# Designing a minibinder against a Burkholderiaceae Fis family regulator

The target is a Fis family transcriptional regulator from Burkholderiaceae; the sequence may be one domain of it.

Target sequence: MTASKKRKQTHRGSSPQRHAKGLFLPMVASDADAIILGVRIALESIRRQSSGRSEAVAMAQALLLTTYVTEAGHGALAISELAKAEVSLNRVLVKGAQTGDWSFPGDVMDGLAVIVNEHDRQLREVRLGAILQAMQCVRRLVDKAPDAVAGESICERPEG

Starting binder, 88 residues: MEEELEEVIDEFFEKLSSPEARRRYRGDFPEMSLEEKIAALAESGAISARIALFLFFLLFDDDDDDDDEEKRRKIRRVARIFKALLRR

A model of the two together, with the target as the first chain:
């Protein structure tokens, strides 16, 4: 049994409505599989205590995207649980940056596993348009004009 | 232009970090690597955990597609973020 009805060849020049309606459906399973495989490999390296900066950064990316999708109303985890994970992962990044020790405490690993499972669910069940908007929130923080011009309040929590 | 970014971050630390953070890192902060500076700002609460995660991701993701121009764009964006935070 194969779910490969969607072909890799795209020819979406014919109708903006058809392209826009694709945004109301989740991404195809093979795309979700590709994204989540990288995240789960990084988590496995963490569990085996063979993690470094790159695995911690991969977790940061997954957590940020999951948080923005959840803040947009499409999550199953409480915002407070995601905020706790942000603090915990930040502590790992701080320790790694200061000491070269990128190990993760067991409770942090357990919390990240829950979040990776939610990330997996979001990639498969949340409409593609919402995922793309969350990706734009991540990109917009990176690309943003000075906050004084735009405010940037809808996707960001600037300090202060 | 990494030197320009570090200058803005050093100014941010001096102006916006807590007195406790300034005492803890006082003589050492300018000598720290960029990664260590961001970690110190995050630990002290001068920047939020989410901003710290973004900065770690932006600056230290080893995407092999980055060319020199894209790296300069990333550095300018980070400097802009800190300049905006200084204005608060």

## The site

Everything said here about structure and binding comes from computation; nothing has been measured at the bench.

The binder sits on a largely helical face of the target. Its centre is greasy, built from A60, L64, V87, L89, L93, V94 and A97, with a second hydrophobic patch at V138, L141 and V142. Charge surrounds it: R53 at one edge, E71 and E86 at another.

In the starting model, the binder's helix 4 does most of the work. L53 fills the central pocket, F56 lies on L93 and A97, F57 on V57 and Q61, F60 on R53, and R50 pairs with E71 and E86. Helix 3 adds E35, which pairs with R53, and E43, which hydrogen-bonds to Q98. Helix 5 leans on V142 through R77.

## Helix 2, helix 4 and the acidic loop

The first design carries Y25A, A46D, R80K and L85E. In the starting binder, Y25 on helix 2 hydrogen-bonds to the target's Q98 and R80 on helix 5 grazes D143 and P146, while A46 and L85 have no lasting contact. As a variant of the starting binder, this design is predicted to be a weaker binder of the target, so the start remains the running best. The new pose is too uncertain to read contacts from. One plausible cost is at position 25, where alanine's side chain cannot form a hydrogen bond to Q98, but the four mutations are not separated.

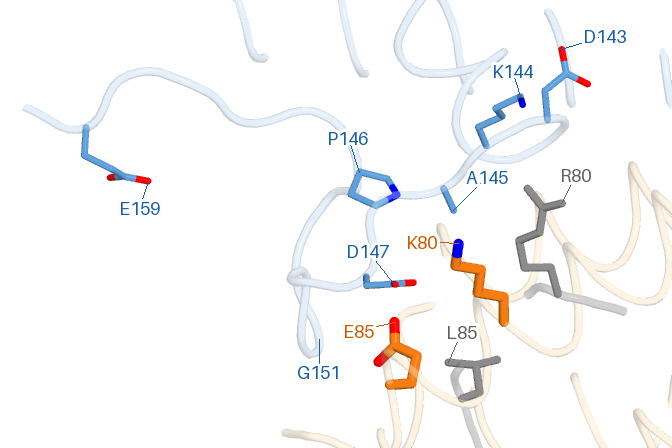
R80K and L85E near the target's D143, K144 and P146, with the old side chains gray, the new ones orange and the target's residues blue. Only one of the repeated predictions is pictured each time, with dashes for its possible hydrogen bonds; the text goes by what most predictions agree on, which may be fewer bonds.

The next design combines S48K and F56I. S48 sits in the loop before helix 4 and touches nothing steadily; F56 packs against L93 and A97. Change: S48K with F56I. Predicted effect on the binder's hold on the target: looser. The starting binder stays in place. Again the model gives no trustworthy contacts. Isoleucine lacks the aromatic ring that F56 lays on L93 and A97, which may matter, though S48K could share the blame.

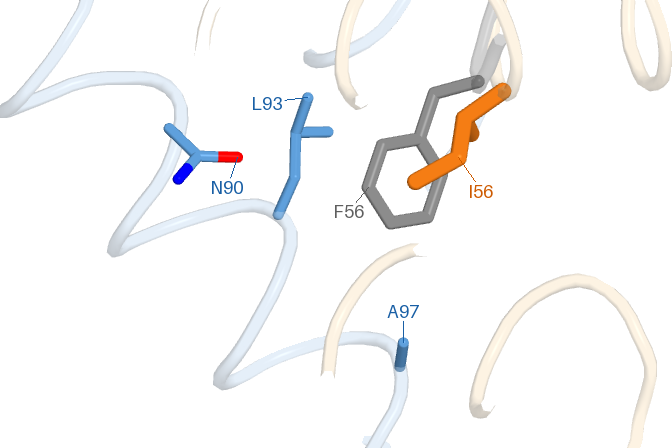
F56I beside the target's N90, L93 and A97, with the variant laid onto the earlier design's pose.

Four mutations come together next: G27A on helix 2, E36Q on helix 3, and D61R and D64E in the loop after helix 4. E36 brushes A97 and D61 brushes V57; G27 and D64 make no steady contact. When the set is introduced into the starting binder, binding to the target is predicted to improve, and all four are carried forward. Q36 now brushes Q98 as well as A97, R61 still only grazes V57, and the unmutated A49 settles against E86. These changes are too small to explain the gain or to assign credit.

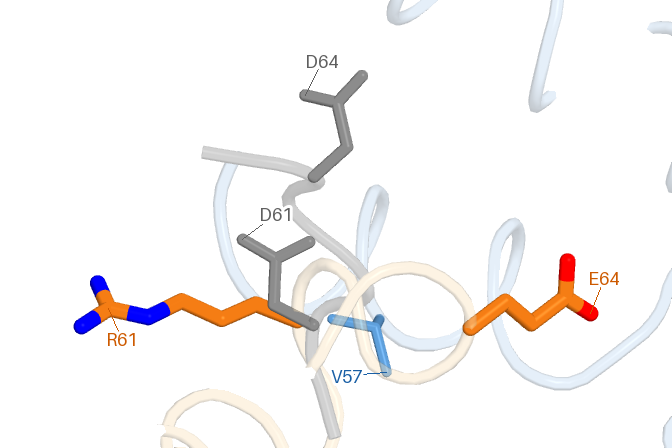
D61R and D64E in the binder's loop, near the target's V57.

## Helices 4 and 5 against the second hydrophobic patch

F54I is a single mutation on helix 4. F54 packs against L64, V138 and L141, bridging the central pocket and the second patch. Predicted affinity class for F54I: improved. It joins the running best. I54 keeps L64 and L141 but gives up V138, while I51 gains L141 and I81 gains V142. A smaller side chain that is still hydrophobic may simply fit better here.

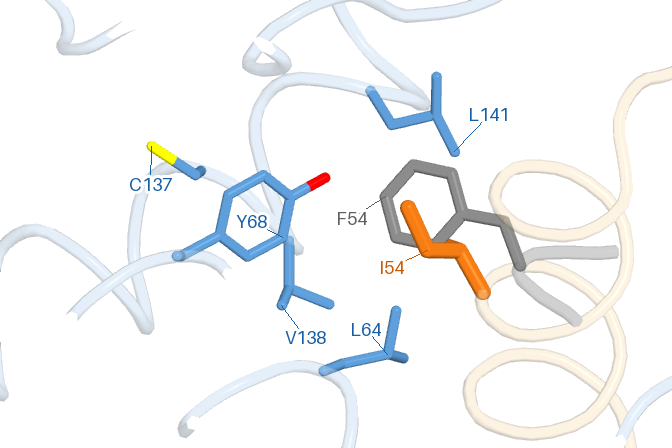
F54I facing the target's L64, V138 and L141.

A49P and L85R follow as a pair. A49, at the start of helix 4, packs on V87 and N90; L85, near the end of helix 5, packs on V149. Introduced into this binder, the pair is predicted to improve binding to the target, and both mutations are kept. P49 holds the same two neighbours, while R85 hydrogen-bonds to the backbone of L141. The pose also shifts: I54 regains V138, but L58, R77 and I81 leave V142. Arginine can form a hydrogen bond that leucine cannot, which may help, but the gain belongs to the pair.

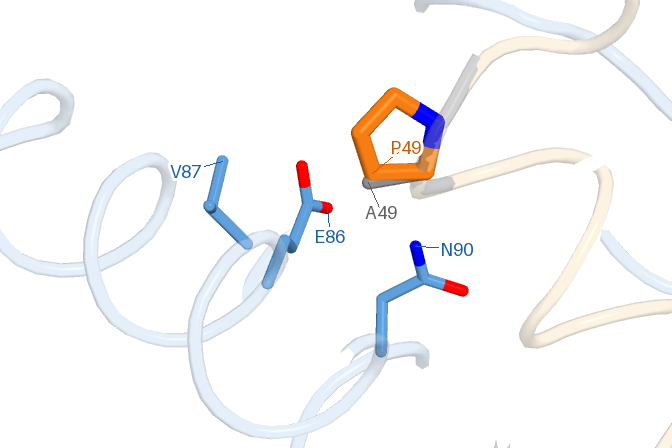
A49P against the target's E86, V87 and N90.

The next pair is F29A and I81V. F29 on helix 2 has no steady target contact; I81 on helix 5 packs on R140 and L141. As a variant of the running best, the pair is predicted to be a stronger binder of the target, and it becomes the new running best. V81 now lies against L141, P146 and V149, a more hydrophobic set of neighbours that suits valine. In the shifted pose R77 returns to V142 and L58 reaches R139, though I51 lets go of D143. F29A's share is unknown.

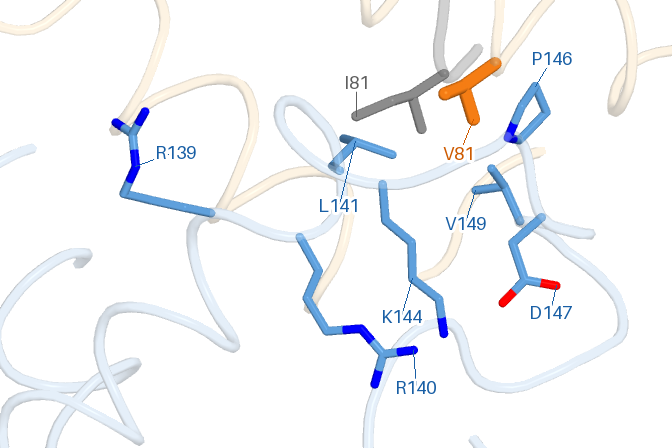
I81V near the target's L141, P146 and V149.

## The hydrophobic row of helix 4

This design carries A40N, L53N, F57M and R77H. A40 barely meets Q98. L53 is buried among A60, L64, E86, L89, N90 and L93. F57 packs on V57, Q61 and V138, and R77 hydrogen-bonds to the backbone of V142 and D143 while packing on V142. Change: all four at once. Predicted effect on the binder's hold on the target: much looser. None is kept. N53 gains hydrogen bonds to N90 and the backbone of E86 but touches only N90 and L93 of its old pocket. M57 moves to A60, Q61 and L64, H77 finds new partners around L141, and E35 loses its salt bridge with R53. A polar asparagine in a greasy pocket is a likely part of the cost, though the mutations are not isolated.

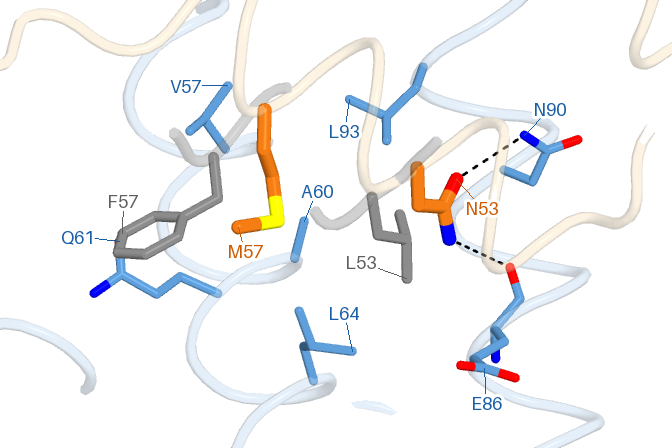
L53N and F57M around the target's A60, L64, E86, N90 and L93.

F56L and F60L come next. F56 packs on L93 and A97; F60, at the end of helix 4, lightly touches R53 and V57. When both are introduced into the running best, binding to the target is predicted to decline, and the running best stands. L56 shifts to N90, L93 and V94, losing A97. L60 packs on L93 and W102, and its backbone hydrogen-bonds to R53. Meanwhile E35 loses its salt bridge with R53, and A39 and E43 come away from V94. Losing two aromatic rings may be what unsettles this edge.

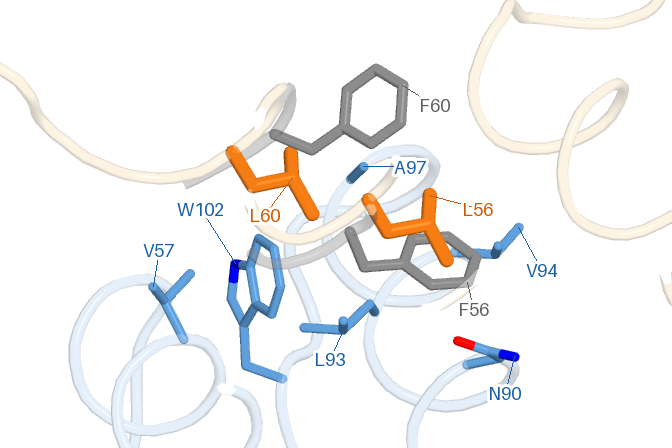
F56L and F60L near the target's L93, V94, A97 and W102, with the old binder laid onto the new pose.

F60L then appears alone, again replacing a ring that only skims R53 and V57. Predicted affinity class for F60L: compromised. F60 is retained. L60 actually packs more firmly on R53, but L53 slips off A60, F57 off V57 and L58 off R139. The local contact does not explain the result; leucine's lack of an aromatic ring beside R53 is one possible reason.

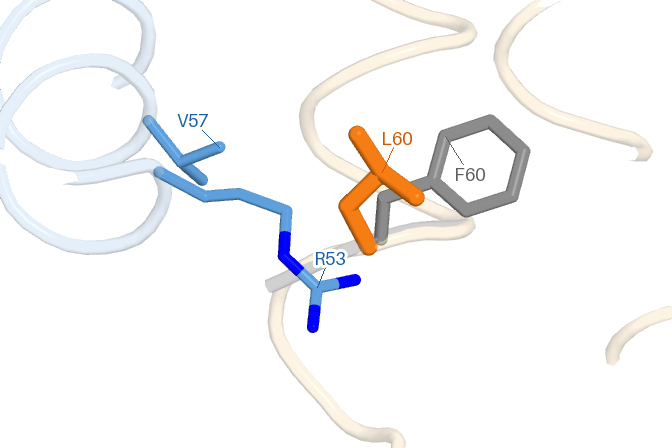
F60L beside the target's R53 and V57.

## The loop before helix 5, and the end of helix 4

D66E changes one acid for another in the loop leading to helix 5, at a residue with no steady target contact. As a variant of the running best, D66E is predicted to be a stronger binder of the target, and it is carried forward. E66 still touches nothing, yet F82 and R85 on helix 5 now pack on C155. With the charge unchanged, any benefit is presumably indirect, and the contacts do not show how it arises.

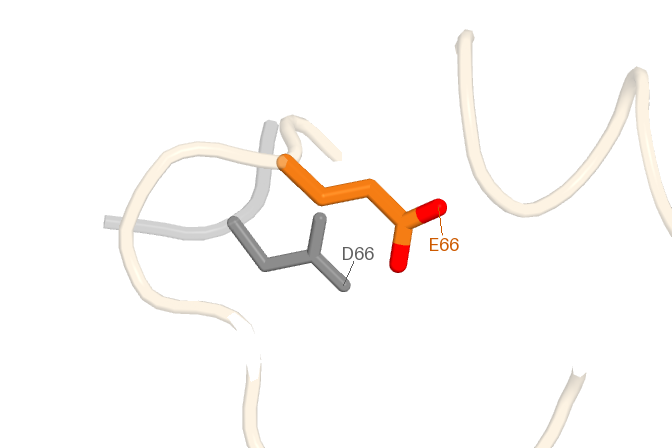
D66E in the binder's loop, with no target residue close enough to be drawn.

F60L is now placed in this updated background, where F60 still skims R53 and V57. Introduced into this binder, F60L is predicted to impair binding to the target, and it is dropped. L60 packs on R53, but E35 no longer does, L53 loses A60 and F56 loses A97. As before, the missing ring is the simplest candidate.

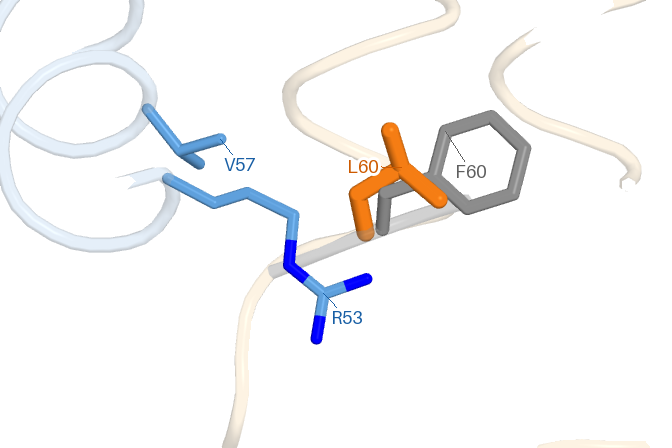
F60L in the updated binder, beside the target's R53 and V57.

The following design pairs F60L with D68P. F60 has the same light contacts, and D68, at the start of helix 5, has none that last. Change: F60L with D68P. Predicted effect on the binder's hold on the target: much looser. Neither is kept. L60 brushes R53, V57 and W102, and P68 touches nothing. The drop is larger than for F60L alone in the same background, so D68P appears to add a cost, perhaps because proline restricts the backbone.

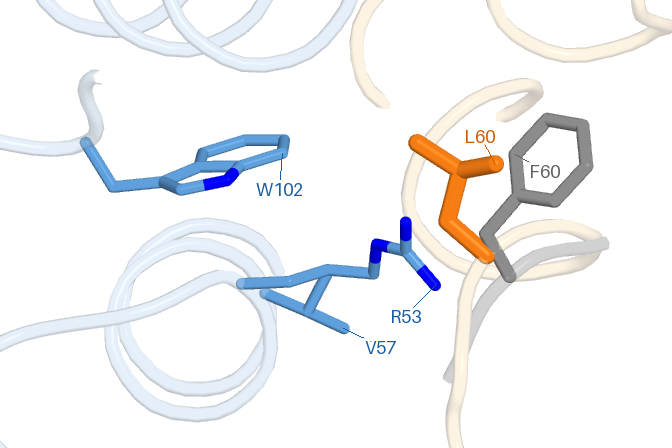
F60L near the target's R53, V57 and W102, in the design that also carries D68P.

F56L and F60L also return together in the updated background, replacing the same contacts with L93, A97, R53 and V57. When they are introduced into the running best, binding to the target is predicted to decline sharply, and both are left out. L56 again moves to N90, L93 and V94, and L60 to L93 and W102. E35 loses R53 altogether and A39 loses V94. The fall is steeper than for F60L alone here, which hints that position 56 also favors its aromatic ring.

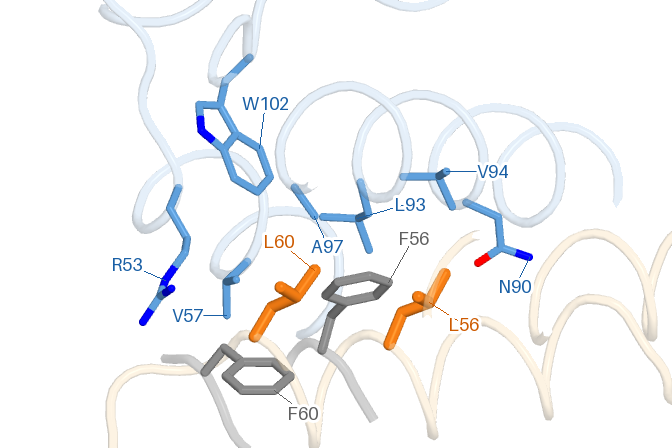
F56L and F60L in the updated binder, near the target's R53, L93, A97 and W102.

## The R53–S54 edge and helix 3

D62T alters the loop just after helix 4, where D62 brushes S54. Predicted affinity class for D62T: compromised. D62 stays. T62 does hydrogen-bond to S54, so a new polar contact is not enough. Elsewhere, R80 and V81 lose P146. Threonine carries no negative charge, and that loss close to R53 may outweigh the bond.

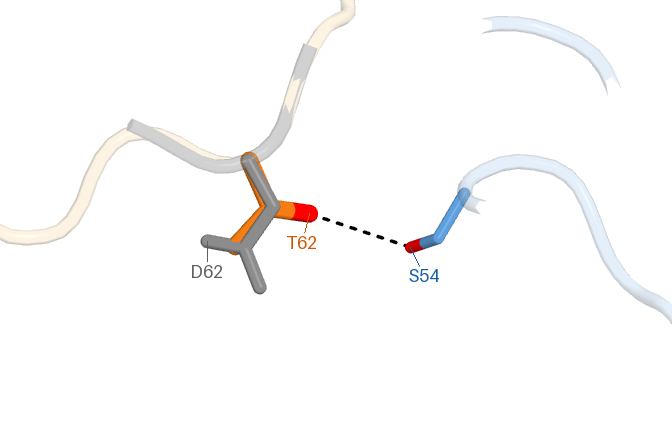
D62T beside the target's S54.

A42T and E43S sit side by side on helix 3. A42 lightly touches N90 and V94; E43 packs on V94 and hydrogen-bonds to Q98. As a variant of the running best, the pair is predicted to be a weaker binder of the target, so it is not adopted. T42 packs more fully on N90 and V94, but S43 only grazes V94 and Q98. Serine's shorter side chain probably gives up E43's hold, although A42T is not tested apart.

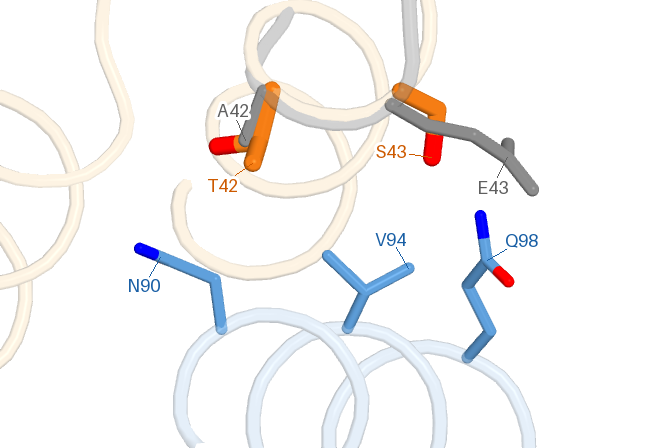
A42T and E43S facing the target's N90, V94 and Q98.

F60L next comes with R76E on helix 5. F60 skims R53 and V57, while R76 makes no steady contact. Introduced together into this binder, they are predicted to impair binding to the target severely, and neither is kept. L60 packs on R53, but E35 does not, and L53 and F56 again lose A60 and A97. The result is worse than for F60L alone, so the charge reversal at R76 seems to add harm, though no contact shows why.

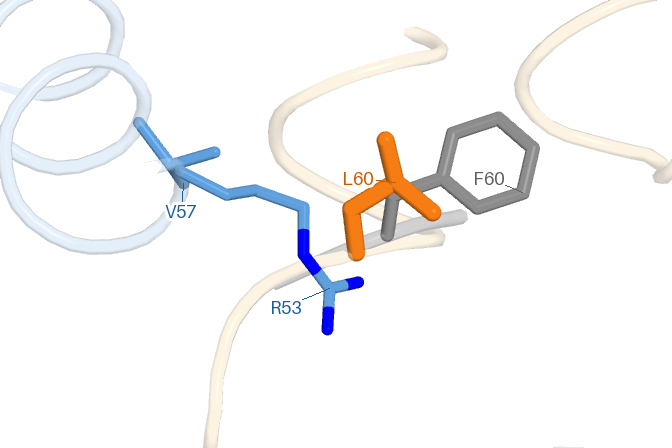
F60L beside the target's R53 and V57, in the design that also carries R76E.

M1S and D62G form another pair. M1 has no steady target contact, and D62 brushes S54. Change: M1S with D62G. Predicted effect on the binder's hold on the target: much looser. The running best is unchanged. G62 touches nothing, E35 loses R53, L53 loses A60 and L58 loses R139, even as V8 and F12 on helix 1 reach A145. Glycine, like threonine, removes the negative charge at position 62, a plausible shared cause, but M1S may contribute.

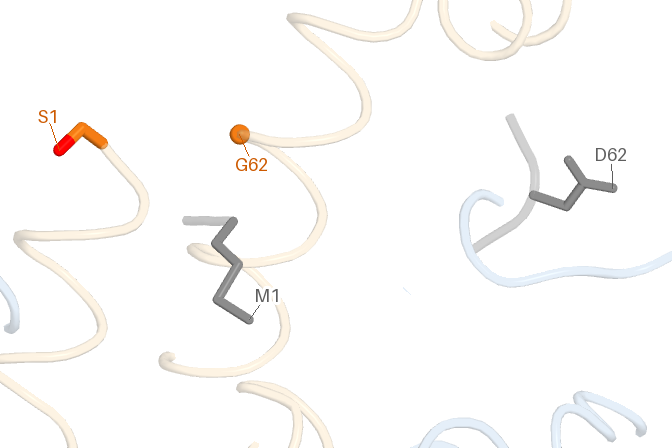
M1S and D62G, with the old binder laid onto the new pose and no target residue close enough to be drawn.

The overall best is therefore the design completed by D66E. It also carries G27A, F29A, E36Q, A49P, F54I, D61R, D64E, I81V and L85R, and its predicted binding is far better than the starting binder's.

Final binder: MEEELEEVIDEFFEKLSSPEARRRYRADAPEMSLEQKIAALAESGAISPRIALILFFLLFRDDEDEDDEEKRRKIRRVARVFKARLRR

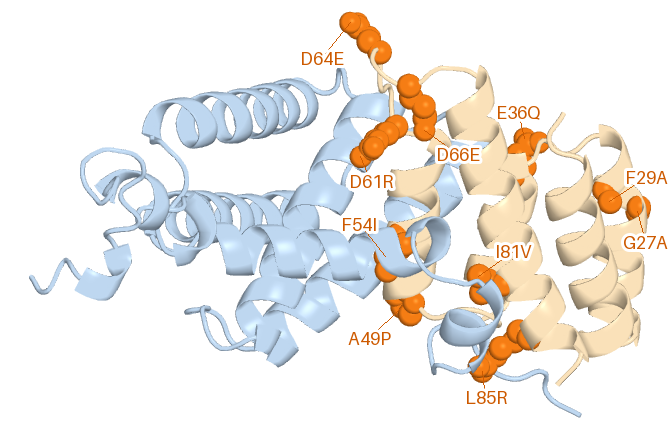
The whole final complex, target pale blue and binder pale orange, with side chains that differ from the start shown as orange spheres.

## What this target wants from a binder

The predictions favor a helix 4 that stays hydrophobic where it faces the target's centre. Position 53 fills the pocket between A60 and L93, and leucine suits it; the only design with asparagine there falls far behind, though alongside three other mutations. Position 60 favors phenylalanine over leucine, the clearest lesson here, since F60L loses alone in two backgrounds. Position 56 probably wants its ring too, but neither replacement was tested alone. Aromatic is not always better: at position 54, isoleucine outperforms phenylalanine.

Around that core, charge and reach matter. R50 pairs with E71 and E86, and E35 with R53; both are worth keeping. E43 holds V94 and Q98, and shortening it looks unwise. An acid at position 62 is favored over threonine, and probably over glycine.

On helix 5, valine at 81 suits the surface formed by L141, P146 and V149, while arginine at 85 hydrogen-bonds to the backbone of E152 and C155 in the final model. Both arrived with partners, so their separate worth is unproven. Proline at 68 and glutamate at 76 are best avoided, even though neither position touches the target. D66E carries the same warning in reverse: a residue outside the interface can still change the prediction, and contacts alone will not always say why.